# Editing a minibinder against a DUF4878 domain protein

An arginine stands at the end of a helix in the DUF4878 domain-containing protein from a Thermoleophilaceae bacterium, bringing a positive charge to a site rich in nonpolar side chains. This is the target of an 81-residue minibinder. All structures and binding outcomes here are computed predictions, with no laboratory measurement behind them.

Target sequence: MEGAREAAEGYVQALKDGDGETACELLTRGAVDELEDRTRTDCADSLGALFGAVEGASEDLERLEVTDVNVAGRVATATISGGPGGRVTKELAKEGEEWRLTSPIGG

Starting binder: MVKEEFIEIFRKISKNVDDGNEKEVKKNLKELLEAVKKNPISKKLKEELIEEAAKILSSDKKKDAYAAVVLLLDINMLFLQ

Computed backbone of the complex, before any changes:
């Protein structure tokens, strides 16, 4: 349980910090592949392009927080809240001993 | 409409990349961020916009702009609920 919450919170914090490398490390291999297929660029460079080219993108994410985490075996869900009424649920999976998000950014 | 608003931003980005106007490209990407924040984008509309962005920002010179555009469309879900 703590591992899954820590991974979800770390991912959100990496996005807030504009830290694409750390954010990518908290994604499953499948999520990285999906992101790289979508952007046609490797994961770290994709997120670097976003945060480097779009001034204030990380600042707009400052309200995000992990509000709820539920673990069932080797999968978990984390709810990310941006404010009143705003919620997204992200799935995590355990790869080896590490919890990682199974989908990039907003989904 | 909303879809046409996004596509026009993609065209501005493409032109400014072609012209080497890096400062204007950043301005256009900020424009896109603001549009993303104020407009709900369904999953279907997002996929359509990504397809259009892929066409408009197709050259190797535009790959970083394309990546930023795709990720901006993707983060819409974090702002709108």
């Amino acid at each position: 349980m703590e591992g899954a919450r820590e991974a979800a919170e770390g991912y959100v914090q990496a996005l807030k910090d504009g830290d694409g490398e750390t954010a990518c490390e908290l994604l499953t291999r499948g999520a990285v592949d999906e992101l790289e297929d979508r952007t046609r660029t490797d994961c770290a460079d994709s997120l670097g392009a976003l945060f480097g080219a779009v001034e204030g993108a990380s600042e707009d994410l400052e309200r995000l927080e992990v509000t709820d985490v539920n673990v069932a075996g080797r999968v978990a869900t984390a709810t990310i809240s941006g404010g009143p009424g705003g919620r997204v649920t992200k799935e995590l999976a355990k790869e080896g001993e590490e919890w990682r998000l199974t989908s990039p950014i907003g989904g | 409409m909303v879809k046409e608003e996004f596509i026009e931003i993609f065209r501005k980005i493409s032109k400014n990349v072609d012209d080497g106007n890096e400062k204007e490209v950043k301005k256009n990407l900020k424009e896109l961020l603001e549009a993303v924040k104020k407009n709900p984008i369904s999953k279907k509309l997002k996929e359509e916009l990504i397809e259009e962005a892929a066409k408009i920002l197709s050259s190797d010179k535009k790959k970083d702009a394309y990546a930023a555009v795709v990720l901006l469309l993707d983060i819409n879900m974090l702002f709108l609920q």

That arginine, target R38, forms a salt bridge with binder D74. The binder's helix 4 lies across target T39, L50 and I105, while helix 2 meets target A53, V54 and D60. Every edit is made in the binder, and each mutant is compared with the running best, initially the starting design.

## 1. K26E/D74F

Binder K26, in helix 2, rests on target A53, and D74, in helix 4, pairs with target R38. Where does K26E/D74F stand relative to the running best?

Result: Behind it in predicted binding, so neither edit stays. F74 touches target R38 and I105, while E26 sits near the like charge of target E55. Repulsion and the lost salt bridge may both hurt, even though binder E47 now pairs with the arginine.

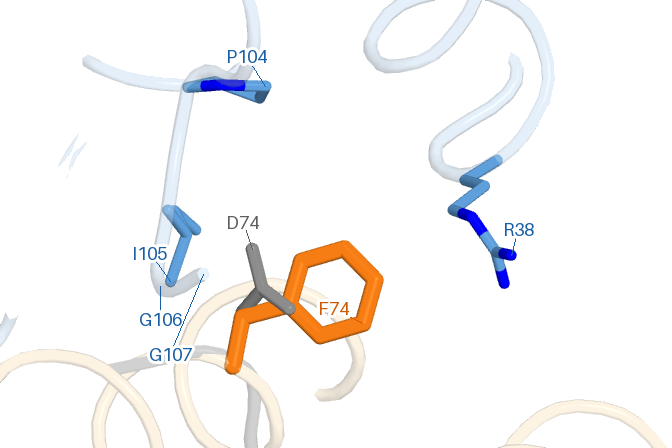
D74F, with the old side chain in gray, the new one in orange, and target residues including R38 and I105 in blue. The close-ups each come from a single predicted structure, whose polar contacts are dashed; the description keeps to bonds found in a majority of the models.

## 2. A67M/L71R

In helix 4, binder A67 touches target T39, and L71 nestles among target L35, T39, S46, L47, L50 and I105. With A67M/L71R as the only difference, would binding remain the same?

Result: No, it is predicted to fall sharply, and the mutant is dropped. The binder cannot be placed reliably on the target. Forcing a charged arginine into a largely nonpolar pocket is a likely cause, though the larger M67 may contribute.

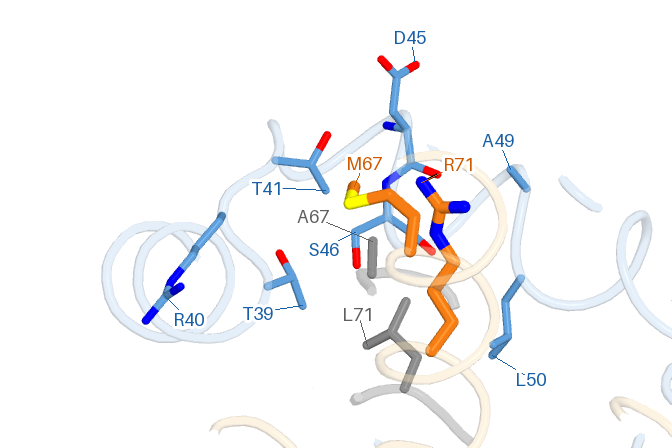
A67M/L71R near target T39, S46, A49 and L50.

## 3. L33Y/L78F

Binder L33, in helix 2, contacts target V54, and L78, in helix 4, contacts target V88 and G106. Does L33Y/L78F bind less or more avidly than the running best?

Result: More avidly in the prediction, and both edits carry forward. Y33 touches target V54 and A57 and hydrogen-bonds to target D60. F78 reaches target L15, L64 and V88. The rings plausibly cover nonpolar surface better than leucine does, with the tyrosine hydroxyl adding a polar anchor.

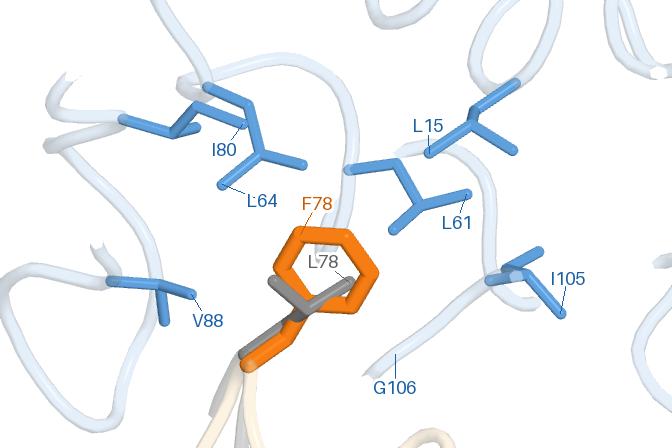
L78F among target L15, L61, L64 and V88.

## 4. L80F/Q81N

In the binder's tail, L80 grazes target G85, while Q81 lies against target R87 and hydrogen-bonds to its backbone. Is L80F/Q81N beneficial, detrimental or neutral?

Result: About neutral for predicted binding, so the running best stands. F80 still only grazes target G85, and N81 keeps the backbone bond while touching target V88. The tail seems to do much the same job either way.

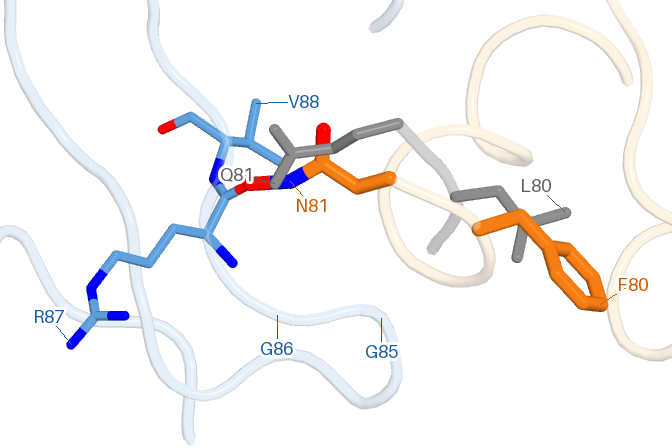
L80F/Q81N beside target G85, G86, R87 and V88.

## 5. I50L/F79I

Binder I50, in helix 3, brushes target R38. F79, in helix 4, contacts target D60 and P84 and shares a backbone hydrogen bond with target G85. Would I50L/F79I be a gain or a loss?

Result: Neither, as computed binding hardly changes, and the edits are set aside. Binder L50 has no lasting contact, and I79 only skims target P84 and G85. The ring at position 79 appears dispensable in this design.

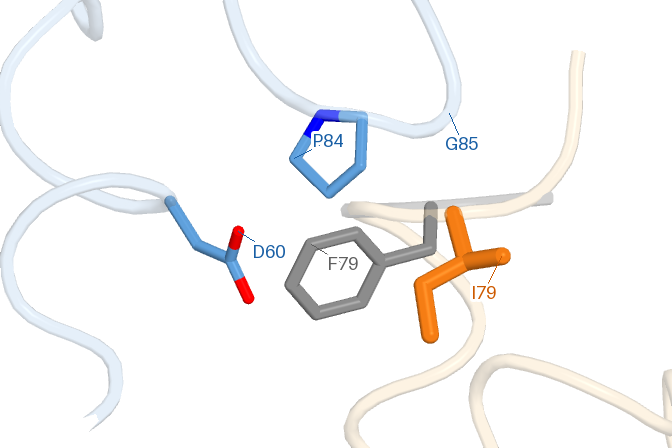
F79I with target D60, P84 and G85.

## 6. D74E/F78H

Binder D74 pairs with target R38, and F78 sits against target L15, L64 and V88. Where does D74E/F78H stand against the running best?

Result: Behind it in modelled binding, and it is discarded. E74 preserves the salt bridge and touches target I105, but H78 finds no stable partner. The more polar histidine probably suits the nonpolar patch poorly, although a cost from the longer acid cannot be excluded.

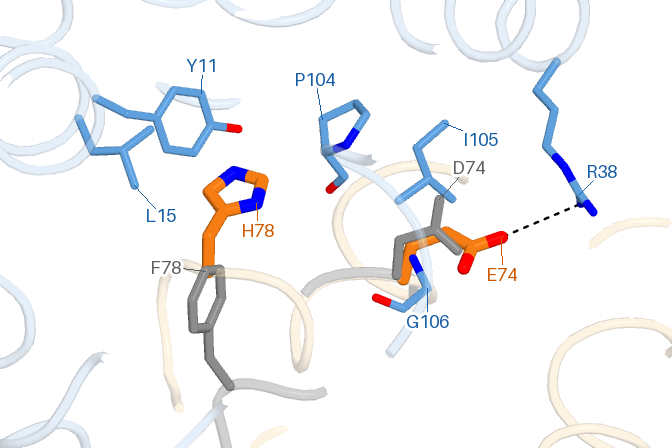
D74E/F78H near target L15, R38 and I105, with the old binder overlaid on the new pose.

## 7. D64L/I75G

In helix 4, binder D64 lightly touches target A49, and I75 now has no consistent contact. If D64L/I75G were the only change, would binding stay the same?

Result: No, it is predicted to increase, making this the running best. Binder L64 rests on target D45 and A49, while G75 makes no steady contact. Binder N76 gains target G106, F78 gains target L50, and F79 gains target L64. Removing an acid near target D45 may help, and glycine may let the helix end settle differently.

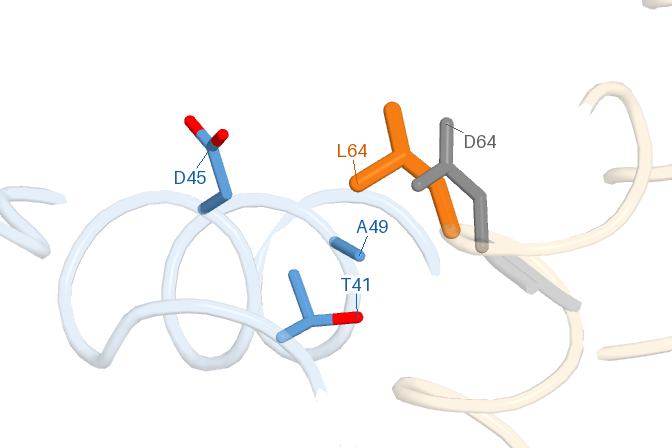
D64L beside target T41, D45 and A49.

## 8. Y33V/F78M

Binder Y33 touches target V54 and A57 and hydrogen-bonds to target D60. F78 now lies against target L15, L50 and F51. Does Y33V/F78M bind less or more avidly?

Result: Less avidly, by prediction, so both rings stay. V33 scarcely reaches target A57, and M78 only brushes target L15, V88 and I105. Binder K37 also loses its salt bridge to target D60. Both replacements seem to fill their sites less well, and valine has no hydroxyl to offer.

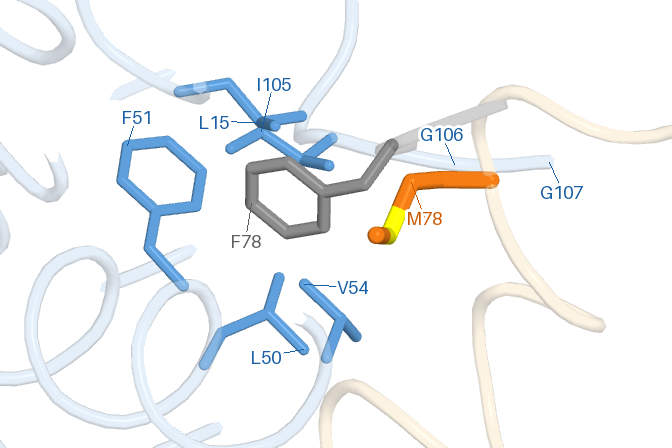
F78M with target L15, L50, F51 and I105.

## 9. Y33E/L71I

Binder Y33 meets target V54, A57 and D60, while L71 sits against target T39, S46 and L50. Which label fits Y33E/L71I: beneficial, detrimental or neutral?

Result: Strongly detrimental to predicted binding, and it is dropped. No dependable bound arrangement emerges, so contacts cannot explain the loss. E33 might repel target D60, and isoleucine, which branches close to the backbone, might fit the leucine's pocket badly.

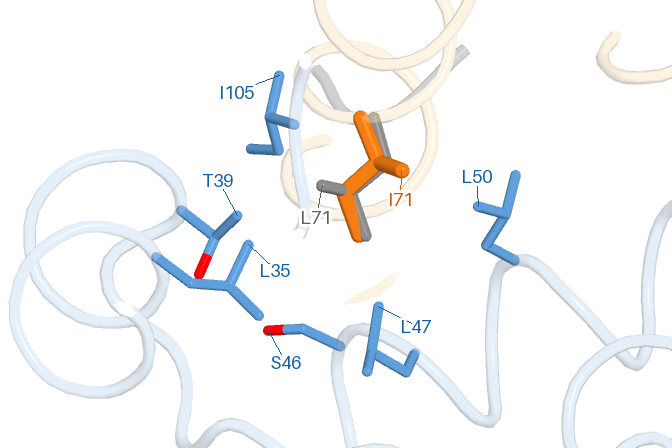
L71I among target L35, T39, S46 and L50.

## 10. L29F/A54G

Binder L29, in helix 2, touches target A53, and A54, in helix 3, grazes target R40. Is L29F/A54G a gain or a loss for binding?

Result: A predicted gain, and both edits are kept. F29 still rests on target A53, and G54 has no regular partner. Target V54 trades its contact with binder Y33 for one with binder L72. A small shift in packing may be responsible, but the contacts give no clear explanation.

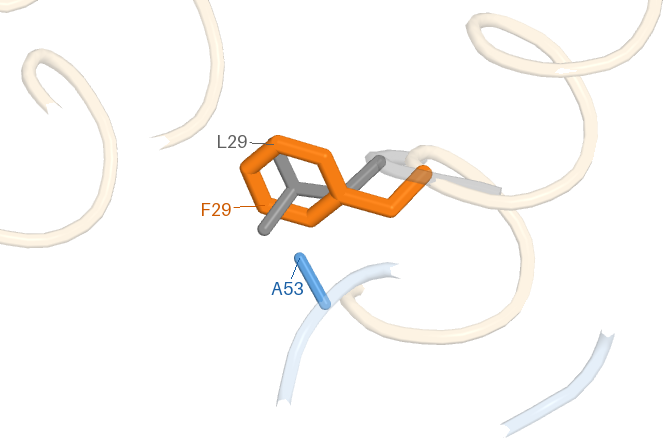
L29F next to target A53.

## 11. N28D/M77P

Binder N28, in helix 2, has no lasting contact, while M77, in helix 4, touches target L50, P104 and I105. Where does N28D/M77P stand relative to the running best?

Result: Roughly level in computed binding, so it is not adopted. D28 likewise has no steady partner, P77 retains target L50, and binder F78 gains target A57. Proline usually disrupts helices but may be tolerated this near the end of one.

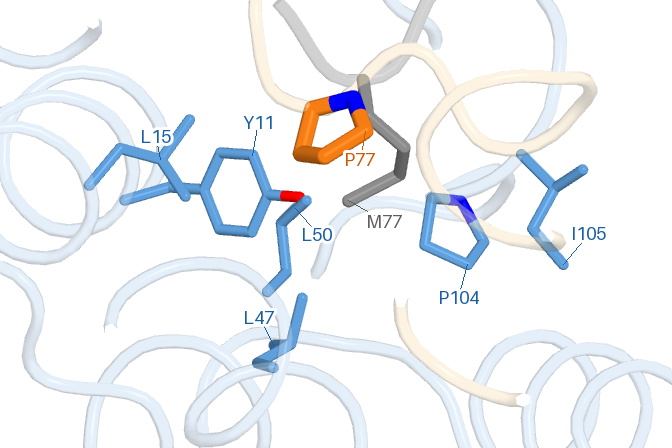
M77P with target L50, P104 and I105.

## 12. Y33W/D74P

Binder Y33 lies on target A57 and D60, hydrogen-bonding to the latter, while D74 now only brushes target R38. With Y33W/D74P as the sole difference, would binding hold steady?

Result: No, it is expected to decrease, and the running best stands. W33 keeps the hydrogen bond and spreads onto target V54, L61 and P84, but P74 has no stable contact. Binder L72 and N76 lose target V54 and G106, respectively. Proline may distort helix 4 here, or tryptophan may fit less well than its reach suggests.

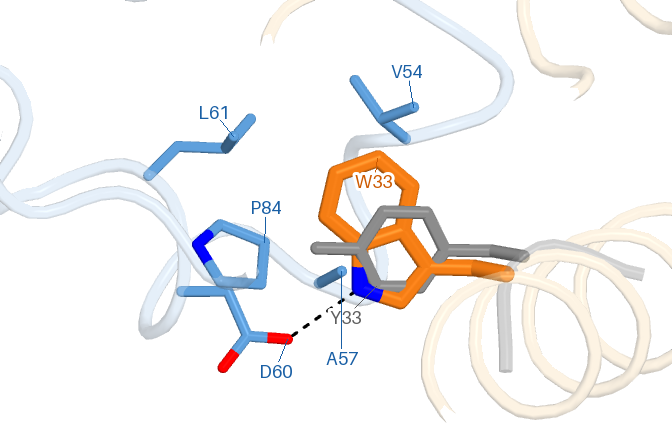
Y33W among target V54, A57, D60, L61 and P84.

## 13. F29I/F79K

Binder F29 touches target A53. F79 now contacts target L64, I80, V88 and K90, with a backbone bond to target G85. Does F29I/F79K bind less or more avidly?

Result: Less avidly in the prediction, and neither edit is kept. I29 still meets target A53, but K79 merely skims target G85. Since isoleucine is tolerated at 79 in mutant 5, charge in nonpolar surroundings is a likelier problem than losing that ring. The smaller I29 may also cost something.

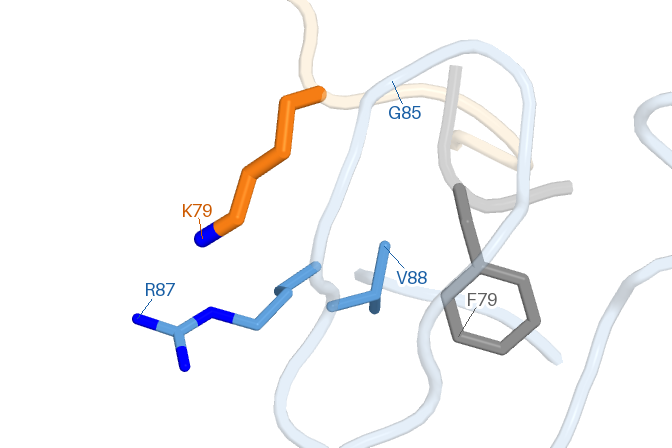
F79K near target G85, R87 and V88, with the old binder overlaid on the new pose.

## 14. K30T/L72W

Binder K30, in helix 2, has no consistent contact, and L72, in helix 4, rests on target L50 and V54. Is K30T/L72W beneficial, detrimental or neutral?

Result: Highly detrimental to modelled binding, so it is discarded. W72 touches the same residues and T30 gains none, leaving the drop unexplained by contacts. Tryptophan may be too bulky here, or threonine may weaken helix 2.

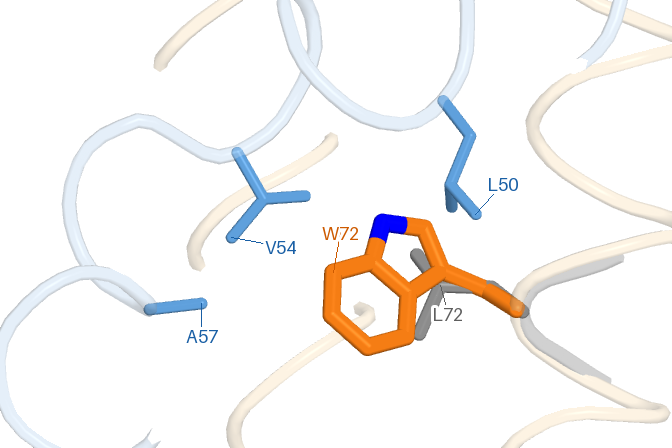
L72W against target L50, V54 and A57.

## 15. F29L/F78H

Binder F29 contacts target A53, and F78 currently contacts target L50, V54 and L61. Would F29L/F78H be a gain or a loss?

Result: A predicted loss, so both phenylalanines remain. L29 keeps target A53, while H78 leaves the nonpolar side chains for target G106 and G107. As in mutant 6, histidine seems too polar for this role, though undoing L29F may matter too.

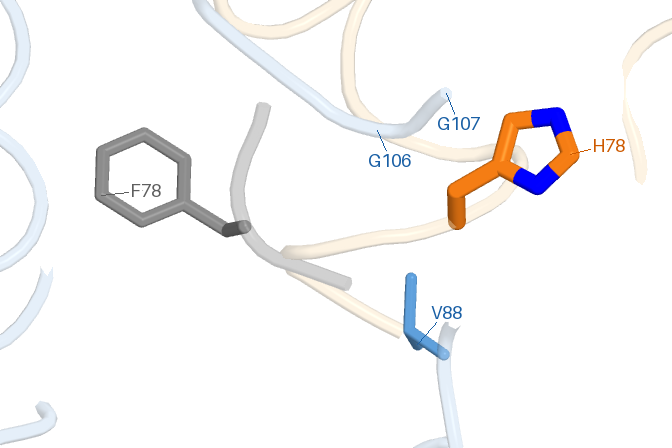
F78H near target V88, G106 and G107, with the old binder overlaid on the new pose.

## 16. K63R/L72K

In helix 4, binder K63 touches target T41, and L72 touches target L50 and V54. Where does K63R/L72K stand against the running best?

Result: Far behind in predicted binding, and it is dropped. R63 forms a salt bridge with target D45, but K72 keeps only target L50, and binder K37 loses its pairing with target D60. Placing a charge on the nonpolar surface probably outweighs the new salt bridge.

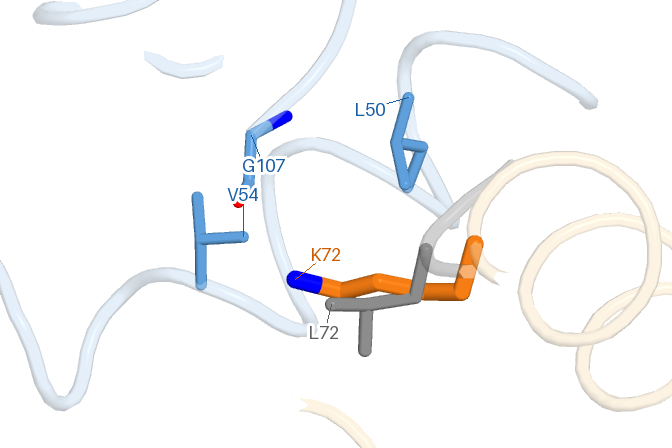
L72K with target L50, V54 and G107.

## 17. Y33L/A68I

Binder Y33 contacts target A57 and hydrogen-bonds to target D60, while A68, in helix 4, sits on target A49. Does Y33L/A68I bind less or more avidly?

Result: Less avidly, as computed, leaving the running best unchanged. L33 only grazes target V54, and I68 only grazes target L50 and A53. Binder K26 gains hydrogen bonds to the target backbone, but binder K37, L64 and A67 lose contacts. Losing the hydroxyl and enlarging position 68 may shift the binder unfavorably.

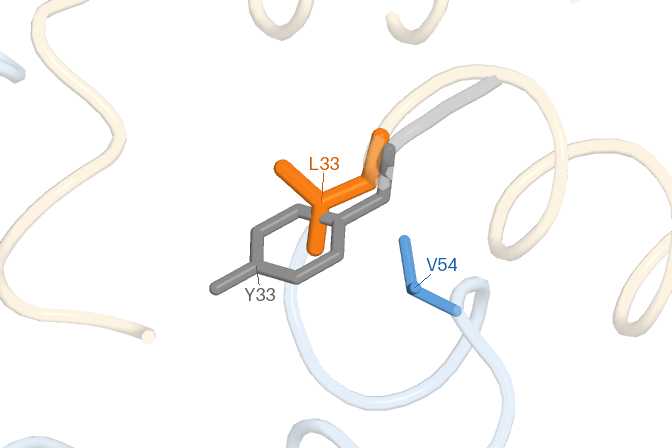
Y33L beside target V54, with the old binder overlaid on the new pose.

## 18. E47N/M77H

Binder E47, in helix 3, forms a salt bridge with target R38, and M77 touches target L50, P104 and I105. Is E47N/M77H beneficial, detrimental or neutral?

Result: Beneficial for predicted binding, and it becomes the running best. N47 has no lasting contact and H77 just brushes target G107, so their own contacts do not explain the gain. It may be indirect: binder Y33 regains target V54, F78 reaches target I105, and Q81 meets target P84.

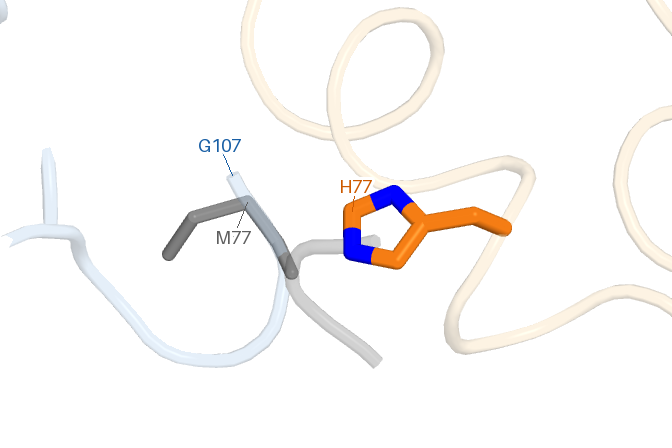
M77H beside target G107, with the old binder overlaid on the new pose.

## 19. F78L/F79P

Binder F78 now contacts target L64, V88 and I105, with a backbone bond to target G85. F79 touches target V54 and G106. Would F78L/F79P be a gain or a loss?

Result: A loss in modelled binding, and neither edit stays. L78 moves to target L15, L50 and V54 without the backbone bond, while P79 takes up target L64 and V88. The smaller leucine and rigid proline probably rearrange the helix end into a poorer fit.

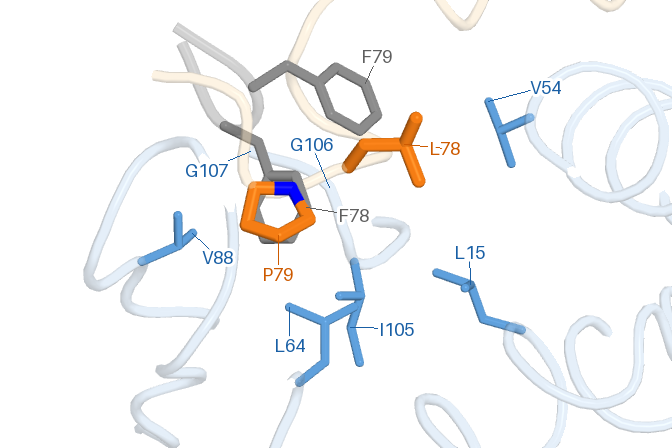
F78L/F79P among target L15, V54, L64 and V88, with the old binder overlaid on the new pose.

## The resulting design

Mutant 18 is the overall best and is predicted to bind far better than the start. It carries L33Y/L78F, D64L/I75G, L29F/A54G and E47N/M77H.

Final binder: MVKEEFIEIFRKISKNVDDGNEKEVKKNFKELYEAVKKNPISKKLKNELIEEAGKILSSDKKKLAYAAVVLLLDGNHFFLQ

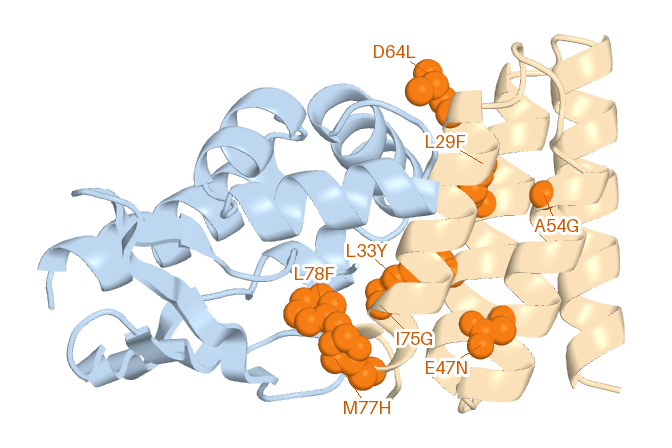
The final complex, with the target in pale blue, the binder in pale orange, and side chains that differ from the start as orange spheres.

## What this target wants

Every mutant combines two edits, so preferences at single positions are inferences.

The predictions favor a nonpolar face on binder helix 4, with L71 among target L35, T39, S46 and L50, and L72 also against target L50. Every large predicted loss involves replacing one of these two leucines. They also favor phenylalanine at binder position 78, whose nonpolar partners vary between designs, and tyrosine at 33, which combines packing with a hydrogen bond to target D60.

Around this core, the favored design places binder F29 on target A53, binder L64 by target D45, and a small alanine at binder position 68 against target A49. Binder D74 pairs with target R38, and binder K37 with target D60. Binder positions 77, 80 and 81 appear more forgiving.

In the binder, the predictions favor avoiding positive charge at 71, 72 and 79, extra bulk at 72, an acid or an aliphatic side chain at 33, proline at 74, and histidine or a nonaromatic residue at 78.